# Nanobody changes against a DUF6894 protein

A lone cysteine, the only one in the target sequence, sits in an acidic loop of a DUF6894 domain-containing protein from Methylobacteriaceae. That loop and a helix form most of the site facing this nanobody. Nothing here is measured: every structure and every effect on binding is a computed prediction.

Target sequence: MPRFYFDVHDGVDICDEVGRELPDRAAVREEALGVAIKLLAAEAAEAKEMTLILTVRDQSGATPLKIRLVSQIEEG

Starting nanobody: QLQLVESGGGLVQAGGSMRLSCAASRNALQMLVGWHRQAPGKQRELVAKIAKVQKQRADSVKGRFTISRDNTKNTVYLQMNSLKVEDTAVYYCAAAELINGDHYWGQGTQVTVSS

Numbering is sequential along each chain and follows no antibody scheme. All changes are in the binder, and each variant is compared with the parent sequence, the best design up to that point.

## Leu32Thr and Ile99Gln

Swapping in Leu32Thr and Ile99Gln is predicted to make the nanobody a far stronger binder. In CDR1, Leu32 rests against target Ile14, whereas threonine only skims the loop. In CDR3, Gln99 keeps isoleucine's backbone hydrogen bond to target Arg20, shifts its packing from Arg20 to Val18, and adds hydrogen bonds to Asp16 and Arg20. An amide plausibly suits this charged patch, though the two changes cannot be credited separately. Both are carried forward.

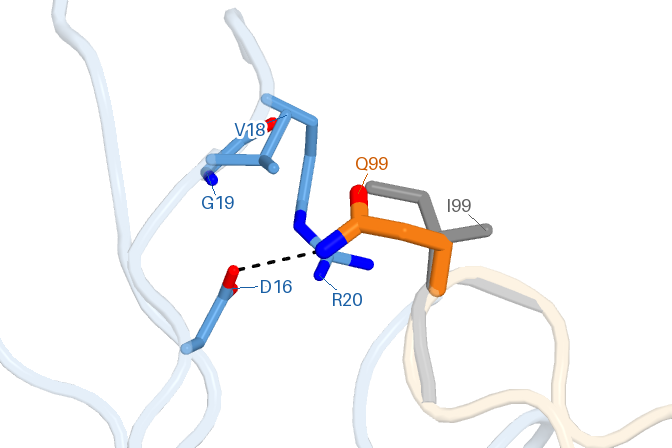
Ile99Gln beside target Asp16, Val18, Gly19 and Arg20, with the old side chain gray, the new one orange and the target blue. Dashes in these pictures mark polar contacts in a single prediction; some don't hold up in repeat predictions, and the text doesn't count them.

## Ala51Tyr

Predicted binding after Ala51Tyr remains comparable. This CDR2 alanine contacts only target Val12, while tyrosine also reaches Asp13 and Ile14 and hydrogen-bonds to the Cys15 backbone. Binder Gln54 meanwhile loses a hydrogen bond to target Asp13, which may offset the gains. The parent sequence stays.

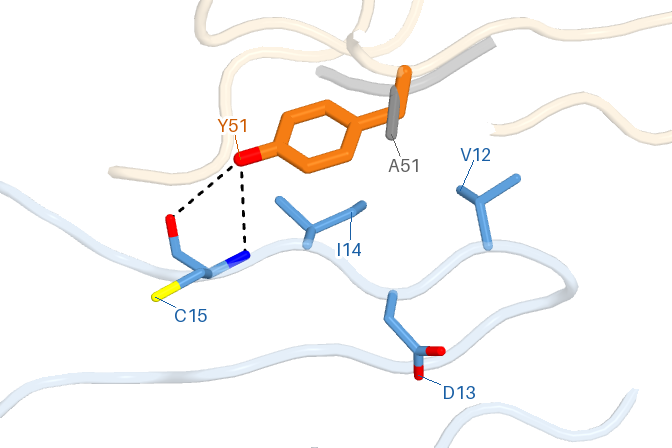
Ala51Tyr with target Val12, Asp13, Ile14 and Cys15.

## Ala51Leu and Gln54Asn

CDR2 is changed by Ala51Leu and Gln54Asn, and a large impairment of modelled binding follows. Leu51 leans on target Ile14 in place of Val12. Gln54 lies against target Val12 and Asp13 and hydrogen-bonds to both the backbone and side chain of Asp13; asparagine, one carbon shorter, hardly reaches it. Either the lost reach or the added bulk at position 51 could unsettle CDR2. Neither change is kept.

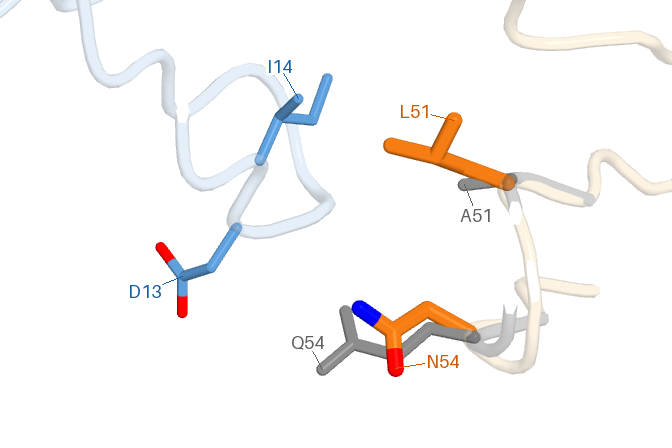
Gln54Asn and Ala51Leu near target Asp13 and Ile14, with the old binder laid onto the new pose.

## Lys52Asp and Gly101Arg

Evaluated together, Lys52Asp and Gly101Arg hurt predicted binding badly and are dropped. No reliable bound arrangement emerges, so any explanation rests on the parent's contacts. CDR2 Lys52 forms a salt bridge with target Glu17, which aspartate would tend to repel. CDR3 Gly101 grazes target Val35, Lys38 and Leu39 on the helix, where arginine may find no room.

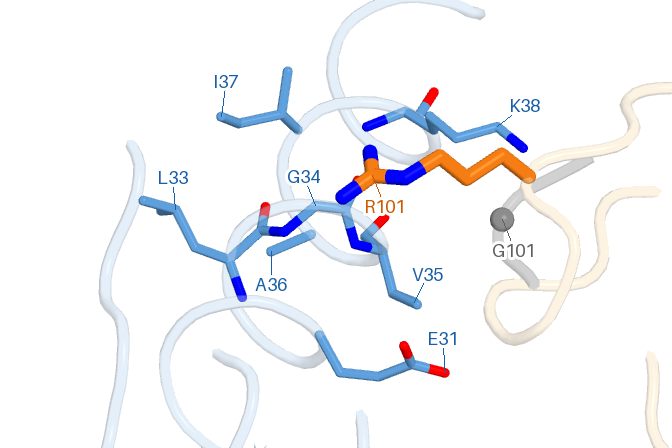
Gly101Arg laid onto the parent's pose, with target helix residues including Glu31, Val35 and Lys38.

## Gln30Arg and Lys55Leu

Relative to the parent sequence, Gln30Arg and Lys55Leu make the computed interaction neither stronger nor weaker. CDR1 Gln30 hydrogen-bonds to the backbone of target Glu17 and contacts Val18. Arginine only brushes Ile14 and Glu17, forming no salt bridge despite its complementary charge. CDR2 position 55 stays at the fringe of target Val12 with either side chain. The parent stands.

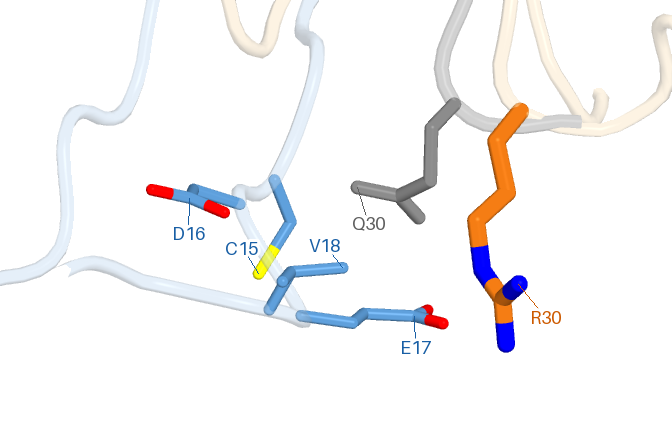
Gln30Arg with target Cys15, Asp16, Glu17 and Val18.

## Gln56Leu and Asn100Met

Introducing Gln56Leu and Asn100Met is expected to leave a far weaker binder. In the parent, CDR2 Gln56 sits against target Gly11, and the backbone of CDR3 Asn100 hydrogen-bonds to target Lys38. Both amides become hydrophobic side chains, but the variant cannot be placed with confidence, so its contacts cannot show which change matters. The pair is set aside.

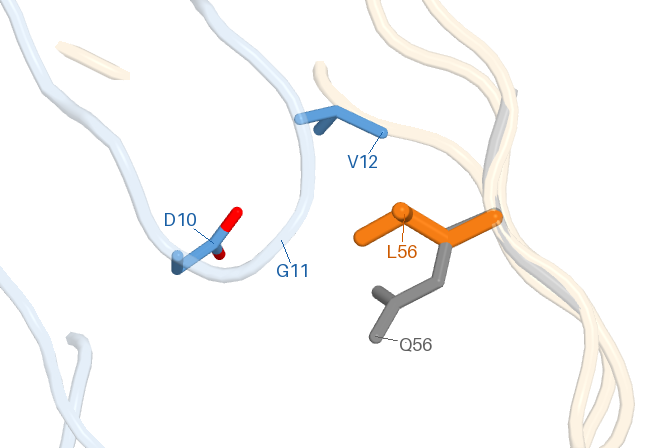
Gln56Leu laid onto the parent's pose, near target Asp10, Gly11 and Val12.

## Glu97Thr and Gly101Ala

Modelled binding after Glu97Thr and Gly101Ala, both in CDR3, deteriorates sharply. Position 97 has only marginal contact with target Leu39 before and after. Ala101 presses on target Val35, Lys38 and Leu39, which glycine merely grazes, while hydrogen bonds from binder Gln99 to target Arg20 and from binder Asn100 to target Lys38 disappear. The added methyl may displace CDR3, although this pair does not isolate it. Neither change is retained.

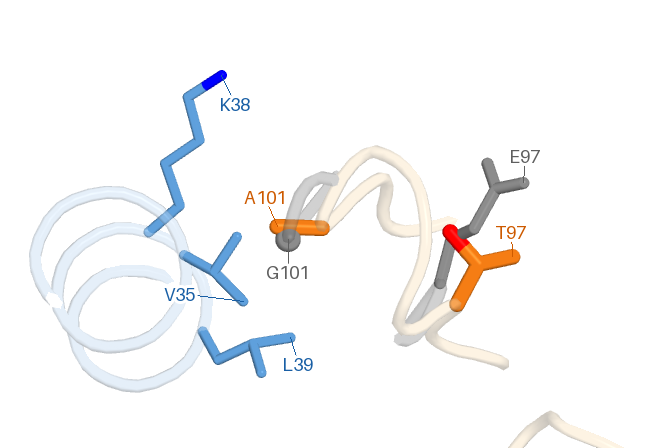
Gly101Ala and Glu97Thr with target Val35, Lys38 and Leu39.

## Gly101Ala

The binder is changed by Gly101Ala alone, and the predicted result is a severe impairment. Alanine again fits against target Val35, Lys38 and Leu39. Binder Gln99 loses a hydrogen bond to target Arg20, binder Asp102 its salt bridge to target Lys38, and binder Gln43 its bond to the target Ala45 backbone. One methyl group is thus enough to do the damage. Glycine probably allows a close approach or a backbone shape that alanine cannot, and it stays.

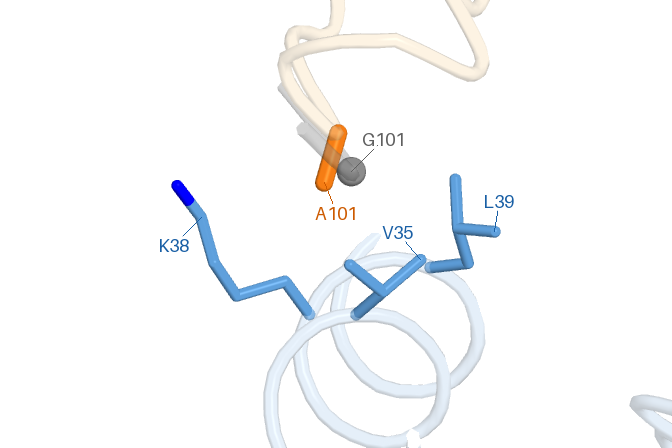
Gly101Ala beside target Val35, Lys38 and Leu39.

## Gln54Ser and Gln56Leu

Assessed as a pair, Gln54Ser and Gln56Leu help predicted binding. Ser54 gives up glutamine's hydrogen bond to the target Asp13 side chain, but keeps the bond to its backbone and the contact with Val12 and Asp13. Leu56 covers target Gly11 as glutamine does. Elsewhere, binder Gln30 and Lys49 gain hydrogen bonds to the backbones of target Cys15 and Asp10, respectively, suggesting better seating along the loop. The individual contributions are unresolved, and both changes join the parent sequence.

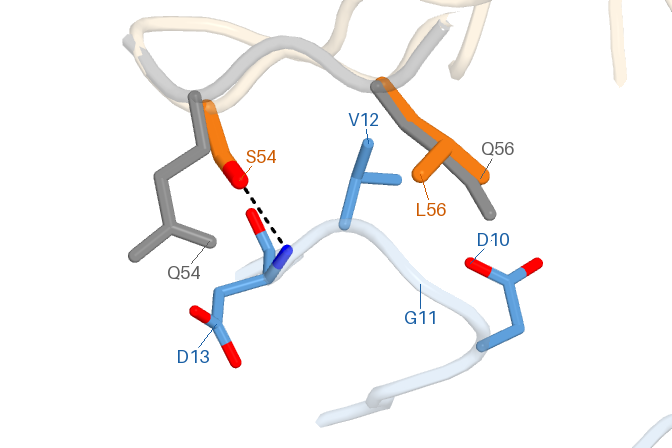
Gln54Ser and Gln56Leu with target Asp10, Gly11, Val12 and Asp13.

## Ser54Tyr and Leu98Gly

Compared with the new parent, Ser54Tyr and Leu98Gly make the modelled interaction far weaker, with no dependable placement on the target. CDR3 Leu98 normally nestles against target Val8, Ile14 and Asp16; glycine removes that side chain and may loosen the loop. Tyrosine could also crowd the spot where Ser54 meets target Val12 and Asp13. Both are discarded.

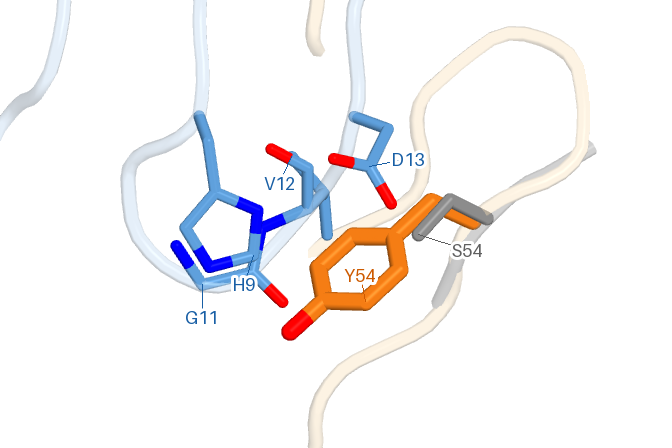
Ser54Tyr laid onto the parent's pose, with target His9, Gly11, Val12 and Asp13.

## His103Trp

Swapping in His103Trp gives a stronger predicted binder. In the parent, this CDR3 histidine contacts only target Ala42. Tryptophan spreads over Leu39, Ala42 and Glu43 and hydrogen-bonds to the target backbone at Lys38 and Leu39. Binder framework Arg44 also gains a bond to the target Ala42 backbone. The indole seems to suit the helix by offering both a broad nonpolar face and a hydrogen-bond donor. The change is carried forward.

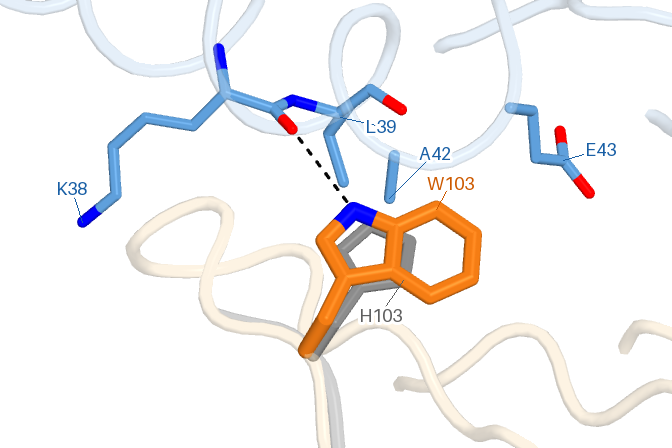
His103Trp with target Lys38, Leu39, Ala42 and Glu43.

## Gln30Asn and Lys55Ile

Computed binding after Gln30Asn and Lys55Ile stays about level. Gln30 hydrogen-bonds to the target backbone at Cys15 and Glu17 and lies against Glu17 and Val18, whereas the shorter asparagine holds no steady contact. Position 55 remains peripheral to target Gly11 and Val12. The contacts do not explain why these losses cost so little. The parent is unchanged.

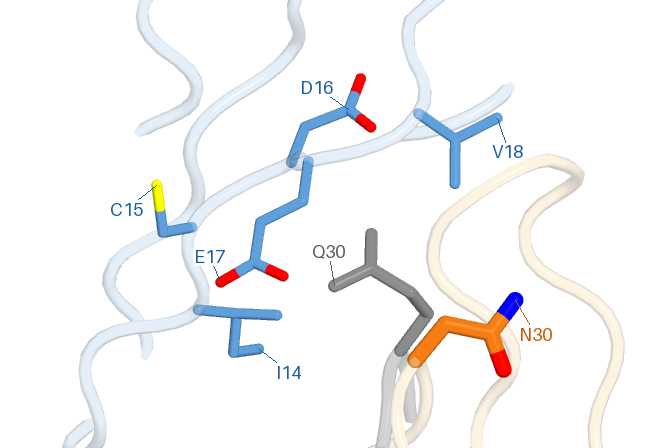
Gln30Asn with the target stretch from Ile14 to Val18.

## Leu98Val

CDR3 is changed by Leu98Val, with no net effect on predicted binding. Valine keeps the contact with target Ile14 but no longer reaches Val8 or Asp16, and binder Gln30 and Ser54 shed some loop contacts. A smaller hydrophobic side chain on target Ile14 may be sufficient here. The parent keeps leucine.

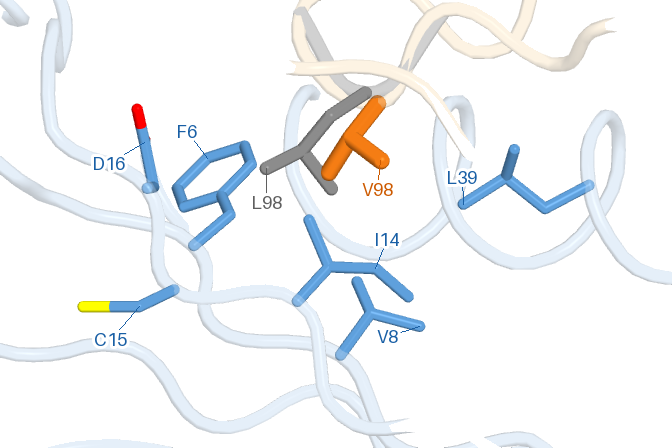
Leu98Val among target residues including Val8, Ile14, Asp16 and Leu39.

## Thr32Ser and Gly101Ala

Evaluated together, Thr32Ser and Gly101Ala greatly hurt modelled binding. Ser32 settles against target Ile14, which threonine only skims, and Ala101 again bears on target Val35, Lys38 and Leu39. Binder Gln30 trades its bonds to the target backbone at Cys15 and Glu17 for one to the Glu17 side chain. Given its earlier effect alone, alanine is the likelier cause. Neither change is kept.

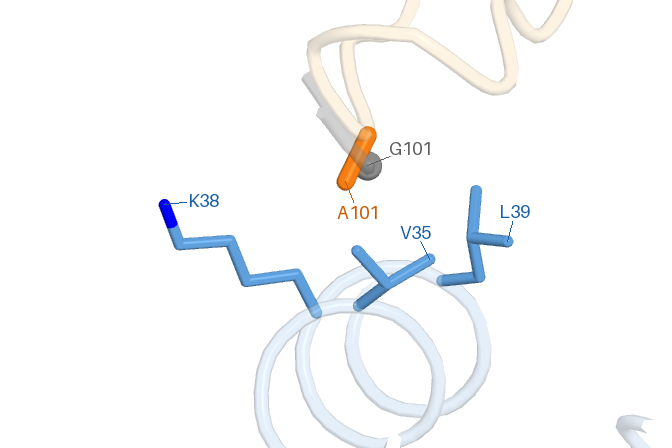
Gly101Ala with target Val35, Lys38 and Leu39.

## Asn100Gly

Relative to the parent sequence, Asn100Gly makes the predicted interaction weaker. The backbone hydrogen bond to target Lys38 survives, but binder His36 loses contact with target Glu43, and binder Ser54 its packing against target Asp13. Nothing local explains the decline, though a second glycine beside Gly101 may make CDR3 too flexible. Asparagine stays.

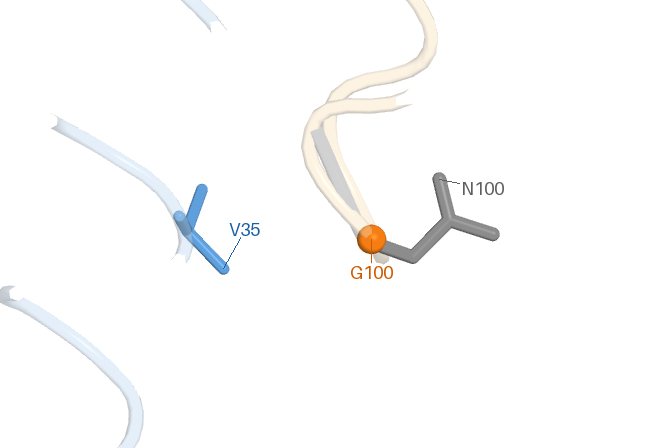
Asn100Gly near target Val35.

## Lys49Val

Putting in Lys49Val is expected to leave a much weaker binder, and no trustworthy complex results. CDR2 Lys49 ties the two parts of the site together through salt bridges to target Asp10 in the loop and Glu43 in the helix. It also hydrogen-bonds to the Asp10 backbone and lies along Asp10 and Val12. Valine has neither the charge nor the length for this role, which probably accounts for the loss. Lysine is retained.

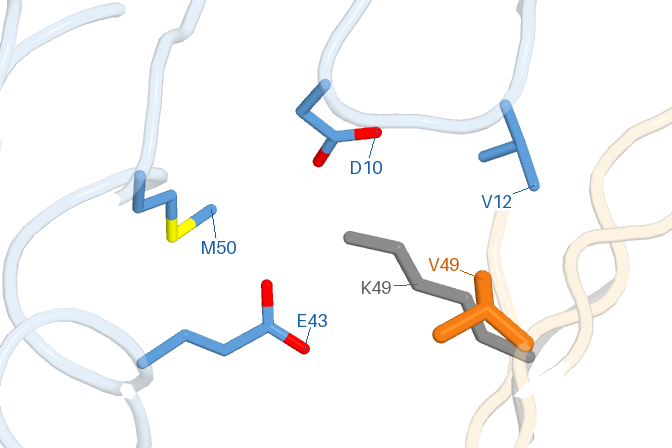
Lys49Val laid onto the parent's pose, with target Asp10, Val12, Glu43 and Met50.

## Gly101Ala alongside Ser54, Leu56 and Trp103

Predicted binding after Gly101Ala on the current parent deteriorates steeply. Glycine's light touch on target Val35, Lys38 and Leu39 becomes firm contact, while binder Gln30 loses its hydrogen bonds to the target backbone at Cys15 and Glu17. The lost contacts differ among the Ala101 variants, but each pairs extra helix packing with losses elsewhere, consistent with a shift in how the binder sits. Glycine remains.

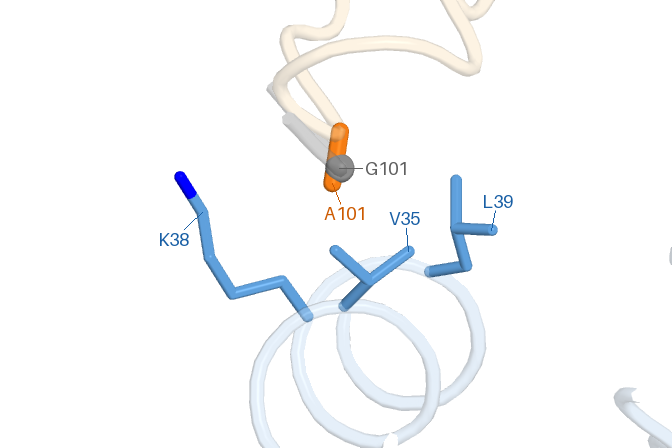
Gly101Ala next to target Val35, Lys38 and Leu39.

## The resulting design

The best design overall carries Leu32Thr, Gln54Ser, Gln56Leu, Ile99Gln and His103Trp. It is predicted to bind far better than the starting nanobody, and its interface is modelled with confidence.

Final sequence: QLQLVESGGGLVQAGGSMRLSCAASRNALQMTVGWHRQAPGKQRELVAKIAKVSKLRADSVKGRFTISRDNTKNTVYLQMNSLKVEDTAVYYCAAAELQNGDWYWGQGTQVTVSS

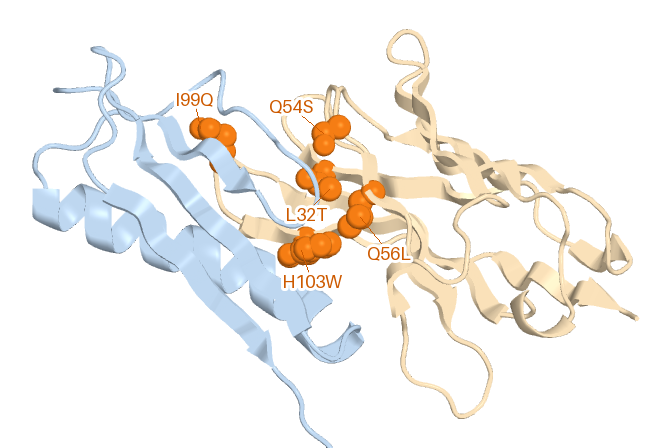
The whole final complex, with the target pale blue, the binder pale orange and side chains that differ from the start as orange spheres.

## What this target wants from a binder

The predictions favor a binder that holds the acidic loop and the helix at once, with Lys49 bridging target Asp10 and Glu43. Along the helix, they favor tryptophan at binder position 103, glycine at 101 and asparagine over glycine at 100. Binder Asp102 pairs with target Lys38, and binder framework residues His36, Arg44 and Leu46 engage target Glu46, though none of these four is varied.

Along the loop, the favored binder has a hydrogen-bonding glutamine at 99 together with Thr32, and a small polar serine at 54 together with Leu56; each benefit is seen only for the pair. Position 98 accepts either leucine or valine against target Ile14, and binder Lys52 complements target Glu17. Binder positions 30 and 55 tolerate the replacements tried, as 51 tolerates tyrosine, without predicted gain.

The clearest things to avoid are a side chain at 101, valine in place of Lys49, and glycine at 100. The predictions also disfavor Ala51Leu with Gln54Asn, Gln56Leu with Asn100Met, Ser54Tyr with Leu98Gly, and Lys52Asp with Gly101Arg. Added contact appears to help only when the hydrogen bonds and salt bridges across the rest of the site are largely preserved.